A lone valine sits among glutamates in a loop near the end of large ribosomal subunit protein bL17, a small hydrophobic knob in an acidic stretch. That loop and a neighboring helical surface formed the site for a designed antibody Fv.

Target sequence: MRHRHGLRKLNRTSSHRLAMLRNMSNSLIEHEVIKTTLPKAKELRKVVEPLITLGKKPSLANRRLAFNRLRDRDSVTKLFEVLGPRYATRPGGYLRVLKFGFRVGDNAPMALVELLDRPEVEEVEVQEAE

Starting design: VH: QVQLKQSGPGLVQPSQSLSITCTVSGFSLTDANVHWVRQSPGKGLEWLGVIRSSGSTRYNTPFTSRLSINKDNSKSQVFFKMNSLQSNDTAIYYCARTYSKYSYAFGYWGQGTLVTVSA VL: DILLTQSPVILSVSPGERVSFSCRASQSIQNYLHWYQQRTNGSPRLLIKYPSTLMDGIPSRFSGSGSGTDFTLSINSVESEDIADYYCQQFKRYPYTFGAGTKLELK

Predicted starting complex, target first:
Amino acid sequence: MRHRHGLRKLNRTSSHRLAMLRNMSNSLIEHEVIKTTLPKAKELRKVVEPLITLGKKPSLANRRLAFNRLRDRDSVTKLFEVLGPRYATRPGGYLRVLKFGFRVGDNAPMALVELLDRPEVEEVEVQEAE
Amino acid sequence: QVQLKQSGPGLVQPSQSLSITCTVSGFSLTDANVHWVRQSPGKGLEWLGVIRSSGSTRYNTPFTSRLSINKDNSKSQVFFKMNSLQSNDTAIYYCARTYSKYSYAFGYWGQGTLVTVSA
Amino acid sequence: DILLTQSPVILSVSPGERVSFSCRASQSIQNYLHWYQQRTNGSPRLLIKYPSTLMDGIPSRFSGSGSGTDFTLSINSVESEDIADYYCQQFKRYPYTFGAGTKLELK
């Protein structure tokens, strides 16, 4: 017999996944290049690209929506003041996921996730992410 | 309120050094990058270099051998020094801060320092 | 270095007229361009960041457009307070470079 506890475990797993994706989103917005596993990189793209599209449409409502997703004021500020204008004429495809070898130990496939069209004047440090 | 106030000499002899102090208020130098730009009749507006919030610097290539930018975060001061001035270095020198931490736009400017290099 | 060519050198217009300022880059700078205004005896003032994002406090009669190599600043109805020099600036790569400017004057 299936109990409500099984569904609650799935909900707790979903909360951990949402927190991870939020943290990775904030890290990518701040650092613009991060290193993570390939599966996480593919999921991160699905979360961050709609946020960048939102940043192209500045309004109080959209800033509040972005904050509800990111929970980080600095990330929301950068999203609307930098990333939105950067991609104003680009319809989508703001990130690139590059395969980046395999992690020692568990042989997990690794990837770099980077924001495209960075100005060459921008200094970027690769951030290790979960 | 963000302000950048400049001090320094107006008249400099050839081959001497120029020193300008940019004193900032309304923000911390640990949170912003400060750029230097000069304006002359011959070359117009010309970017000279930057000191970043981290303290790292980048100079425009023609100036790398004679330009030094430093700062004192606790005094809210940025120091511009350029050696071996010649007559074509006569210009108005500006310090400028980016509009925000992530911006590359010069949103805040000092009042400018007119520097004349006598012949 | 990326050369920015502004034209014309001088714009002479009557109050209320529409005016446009041209900035052309020697190579693509994508969207990495800003516009500045400088009044006589003043420091440069940031008008537009990126090709079209108007700064807070800048009148809505100002607008910007373009991407790649060709950029335009427009004033849809010139006022006397708009008498100034106007500069474009690229920030795609070091060194940052500026156009030589366009002077706006009234007839």

H: and L: mark the binder's heavy and light chains, and unprefixed residues belong to the target. Numbering is sequential along each chain. All structures and binding effects here were computed and would need experiments to confirm them.

At the start, CDR-L3 and H:Tyr104 surrounded that valine, Val121. CDR-L1 and CDR-L2 covered Pro85 and Arg86, while CDR-H3 reached Asp74 and Lys78. Each trial made substitutions in the baseline, the best design up to that point.

## Trial 1: H:Y104M and L:N31D

With H:Y104M and L:N31D, the design ranked far below the baseline as a predicted binder. H:Tyr104 in CDR-H3 had touched Pro119 and Val121 and hydrogen-bonded to Glu122, while L:Asn31 in CDR-L1 bonded to the Arg86 backbone. The variant could not be placed reliably on the target, so the responsible substitution remained unclear.

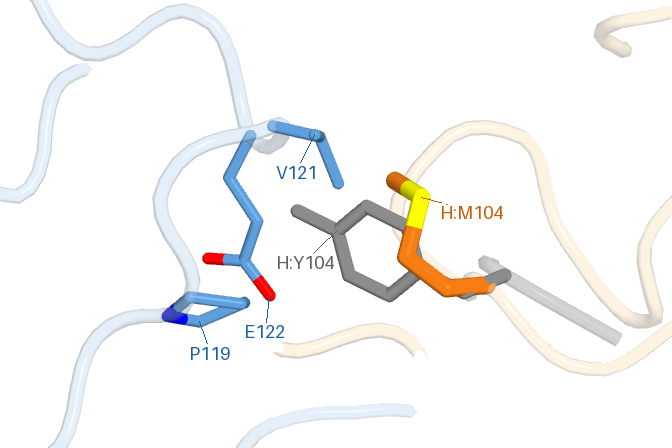
H:Y104M beside Pro119, Val121 and Glu122, with the old side chain gray, the new one orange and target residues blue. Here and below, any dashes link polar atoms that lie close in one sampled model; the text follows the consensus of the predictions, so the two can differ.

## Trial 2: H:R52H and H:Y102N

Predicted affinity following H:R52H and H:Y102N turned out lower. In CDR-H2, histidine replaced arginine's salt bridge to Glu123 with a hydrogen bond and packing. H:Asn102 still met Lys78, but neighboring H:Lys101 lost its salt bridge to Asp74. New hydrogen bonds elsewhere apparently did not make up for the lost charge pairs.

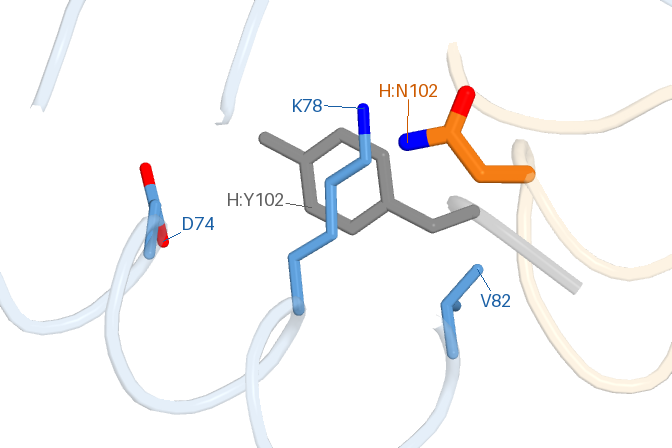
H:Y102N near Asp74, Lys78 and Val82.

## Trial 3: H:R52K and L:R93K

Taken as a pair, H:R52K and L:R93K appeared roughly binding-neutral in the model. H:Lys52 preserved the salt bridge to Glu123, and L:Lys93 in CDR-L3 still lay against Glu120. One long, positive side chain seemed to serve about as well as another beside these glutamates. The starting design remained the baseline.

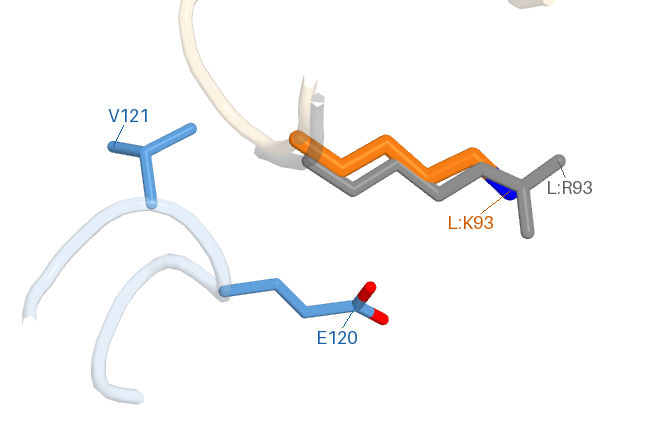
L:R93K beside Glu120 and Val121.

## Trial 4: L:N31L and L:Y50M

The computed affinity conferred by L:N31L and L:Y50M trailed the baseline's badly. Leucine's side chain could not reproduce the hydrogen bond from L:Asn31 to the Arg86 backbone, and methionine removed the CDR-L2 ring that had rested on Pro85. Either loss could have mattered, but no dependable complex emerged to show new contacts.

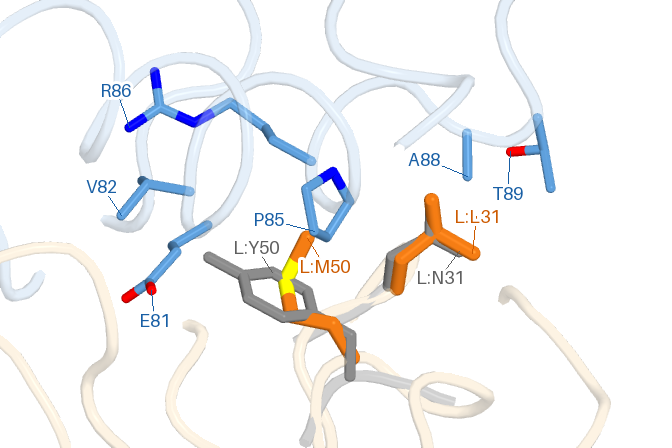
L:N31L and L:Y50M overlaid on the baseline pose, near Glu81, Val82, Pro85 and Arg86.

## Trial 5: H:Y104R and L:Y50I

The predicted effect of H:Y104R and L:Y50I on binding was a large reduction. The pair removed one tyrosine from the Val121 loop and another from Pro85, and the binder's position became uncertain. Arginine might have suited the acidic loop, but any benefit could not be separated from the change at L:Tyr50.

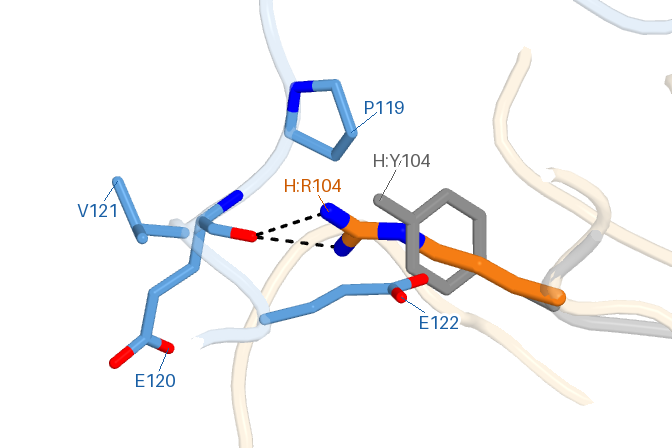
H:Y104R alongside Pro119, Glu120, Val121 and Glu122.

## Trial 6: L:Q30Y and L:Y94L

The modelled interaction between the target and the variant carrying L:Q30Y and L:Y94L suffered greatly. L:Tyr30 touched Asp117 without glutamine's hydrogen bond. L:Leu94 stayed against Val121 but lacked tyrosine's ring and its bond to that residue's backbone, and the H:Arg52 salt bridge also disappeared. Merely keeping contact seemed insufficient.

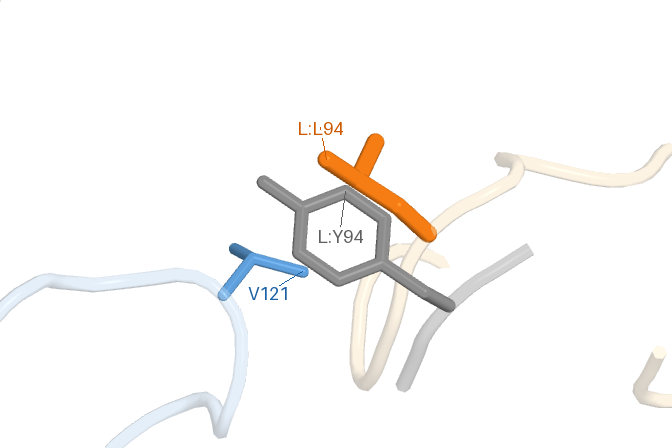
L:Y94L next to Val121.

## Trial 7: L:Y32R and L:Y96A

With L:Y32R and L:Y96A, the design was expected to bind far less well than the baseline. L:Tyr32 had contacted Arg86 and Pro119 and bonded to the Asp117 backbone, while L:Tyr96 met Val121. Arginine may have repelled Arg86, and alanine may have left a gap, though there was no trustworthy structure to check.

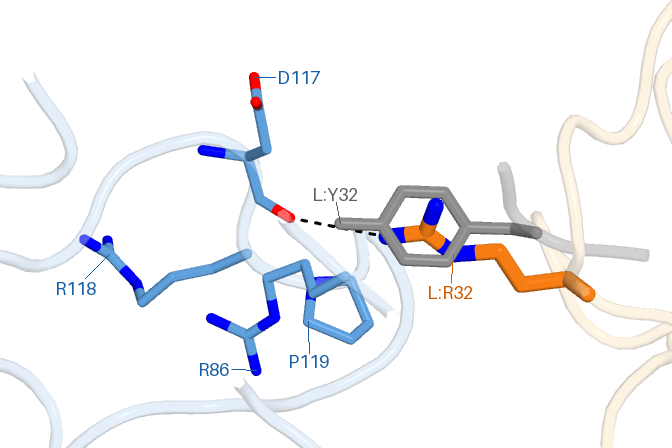
L:Y32R among Arg86, Asp117, Arg118 and Pro119.

## Trial 8: L:Y32H, L:K92Y and L:Y96F

Computed affinity following L:Y32H, L:K92Y and L:Y96F came out higher. L:Tyr92 in CDR-L3 kept the backbone hydrogen bonds to Glu120 and Val121 and added packing against Pro119 and Glu120. L:His32 retained the Pro119 and Asp117 contacts, L:Tyr50 took over at Arg86, and L:Phe96 still met Val121.

The added ring may have offset losses at the glutamates, including the Glu123 salt bridge, but no substitution was tested alone. All three entered the baseline.

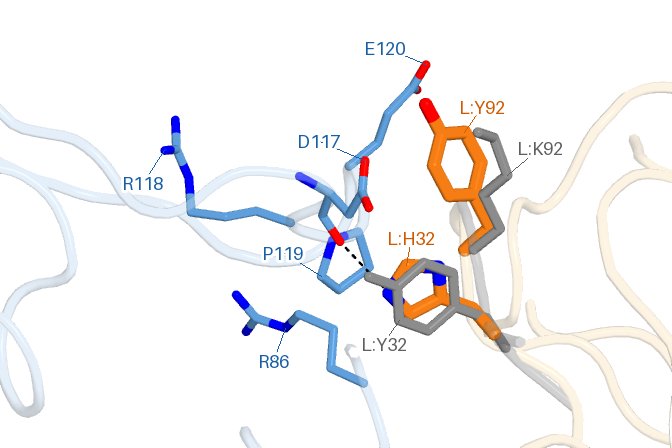
L:Y32H and L:K92Y with Arg86 and the loop from Asp117 to Glu120.

## Trial 9: H:Y104N and L:F91L

Taken together, H:Y104N and L:F91L appeared to disfavor predicted binding. H:Tyr104 had leaned on Val121, whereas the shorter asparagine found no lasting partner. L:Leu91, like the phenylalanine before it, only grazed Pro119 and Val121. L:Tyr92 also lost its backbone bond to Val121, suggesting a looser hold on the loop.

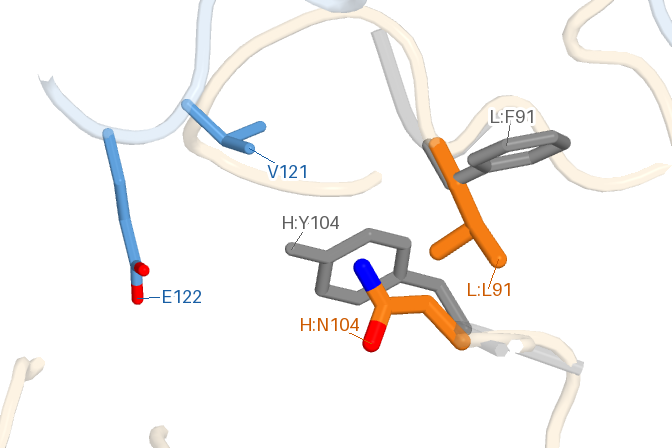
H:Y104N and L:F91L near Val121 and Glu122.

## Trial 10: L:Q30N and L:Y50L

The affinity predicted with L:Q30N and L:Y50L fell far short of the baseline's. L:Gln30 had lain against Asp117, and L:Tyr50 against Pro85 and Arg86. The variant settled into no convincing arrangement. Flat aromatic rings often stack well on proline, so leucine may have been a poor replacement, though shortening L:Gln30 could also have contributed.

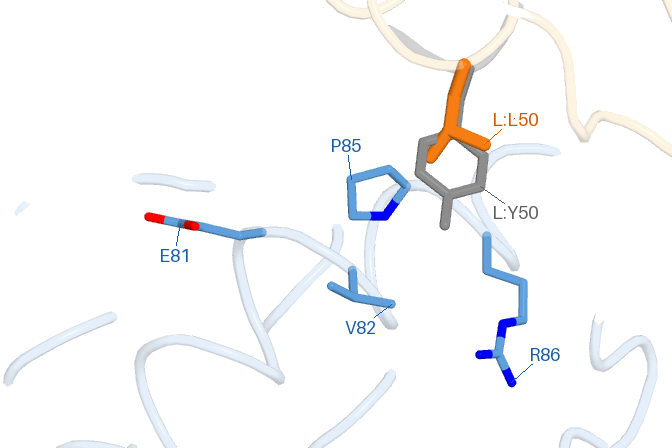
L:Y50L facing Glu81, Val82, Pro85 and Arg86.

## Trial 11: H:Y104K and L:T53I

Judged against the baseline, the modelled effect of H:Y104K and L:T53I on binding was an improvement. Where tyrosine had contacted Val121, H:Lys104 formed a salt bridge with Glu122. L:Ile53 in CDR-L2 kept threonine's contact with Pro85 using a more hydrophobic side chain. Either could explain the gain, which came despite lost hydrogen bonds to the Asp117 and Glu81 backbones. Both were carried forward.

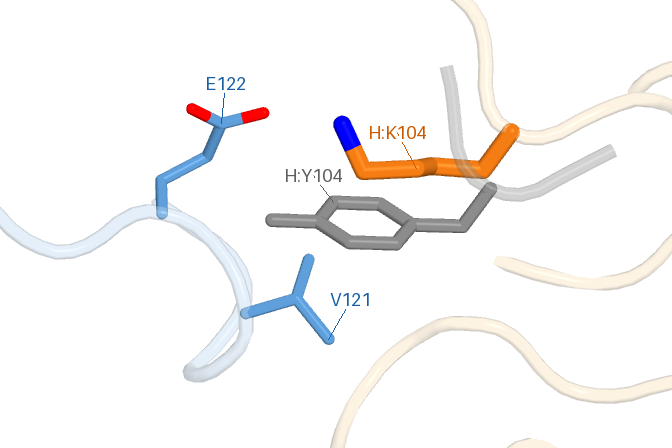
H:Y104K beside Val121 and Glu122.

## Trial 12: H:A32V and H:Y99F

With H:A32V and H:Y99F, the predicted interaction with the target benefited. Neither alanine nor valine at that CDR-H1 position held a consistent target contact. In CDR-H3, H:Phe99 only brushed Glu81, which tyrosine had pressed against. The contacts did not explain the gain, and both substitutions joined the baseline.

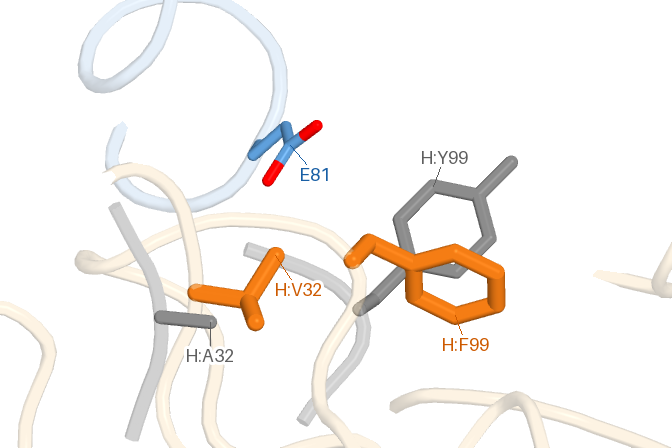
H:Y99F and H:A32V shown with Glu81.

## Trial 13: H:K101Y and L:Y50L

With H:K101Y and L:Y50L, the design ranked far below the baseline in computed binding. Tyrosine removed the charge that H:Lys101 had paired with Asp74, and leucine again took the ring away from Pro85. The complex was too uncertain to show what either new side chain did.

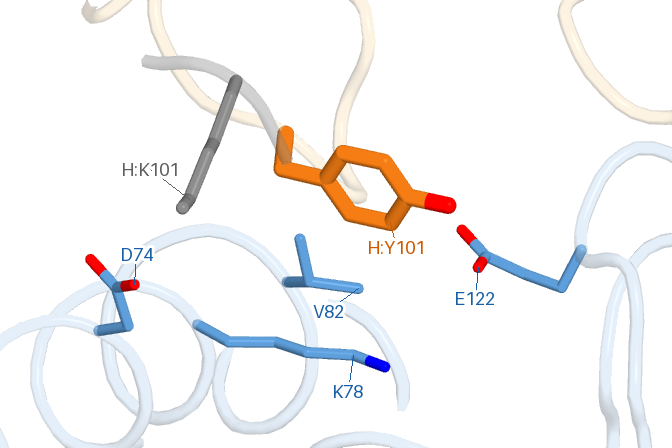
H:K101Y overlaid on the baseline pose, with Asp74, Lys78, Val82 and Glu122.

## Trial 14: L:Y50D and L:Y94I

Expected affinity following L:Y50D and L:Y94I turned out much lower. L:Asp50 still touched Pro85 and L:Ile94 still touched Val121, but L:Asn31 lost its bond to the Pro85 backbone as other contacts rearranged. The smaller side chains probably covered their partners less well than the rings had, and aspartate brought negative charge near Glu81. Neither was kept.

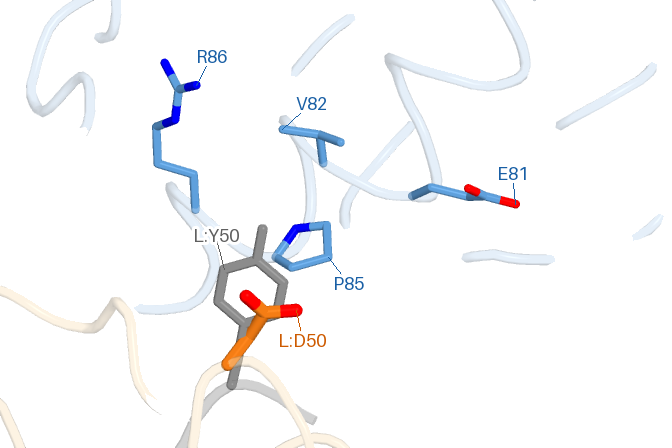
L:Y50D near Glu81, Val82, Pro85 and Arg86.

## What the predictions favored

The best design came from trial 12, with a confidently modelled interface and far better predicted binding than the start. It carried H:A32V, H:Y99F, H:Y104K, L:Y32H, L:T53I, L:K92Y and L:Y96F.

Final design: VH: QVQLKQSGPGLVQPSQSLSITCTVSGFSLTDVNVHWVRQSPGKGLEWLGVIRSSGSTRYNTPFTSRLSINKDNSKSQVFFKMNSLQSNDTAIYYCARTFSKYSKAFGYWGQGTLVTVSA VL: DILLTQSPVILSVSPGERVSFSCRASQSIQNHLHWYQQRTNGSPRLLIKYPSILMDGIPSRFSGSGSGTDFTLSINSVESEDIADYYCQQFYRYPFTFGAGTKLELK

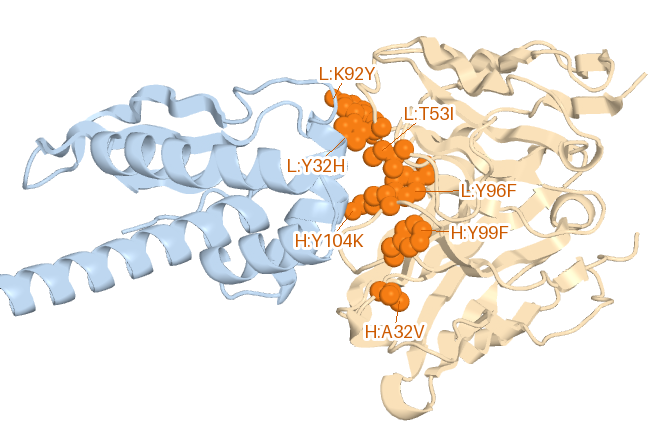
The final complex, with the target pale blue, the binder pale orange and side chains that differ from the start as orange spheres.

The predictions favored rings against the target's prolines and valine: L:Tyr50 on Pro85, L:His32 and L:Tyr92 on Pro119, and L:Tyr94 on Val121. Around these, they favored positive side chains facing acids, with H:Lys101 at Asp74 and H:Lys104 at Glu122. Polar L:Asn31 and the L:Tyr92 backbone supplied hydrogen bonds to the target's main chain, while H:Tyr102 and L:Ile53 covered the helical surface.

The clearest thing to avoid was a nonaromatic replacement for L:Tyr50 or L:Tyr94, since every such variant was predicted to bind far worse. Replacing L:Asn31, removing the H:Lys101 charge or placing arginine beside Arg86 also accompanied large losses. Because substitutions always came in groups, each preference for a single position remained an inference.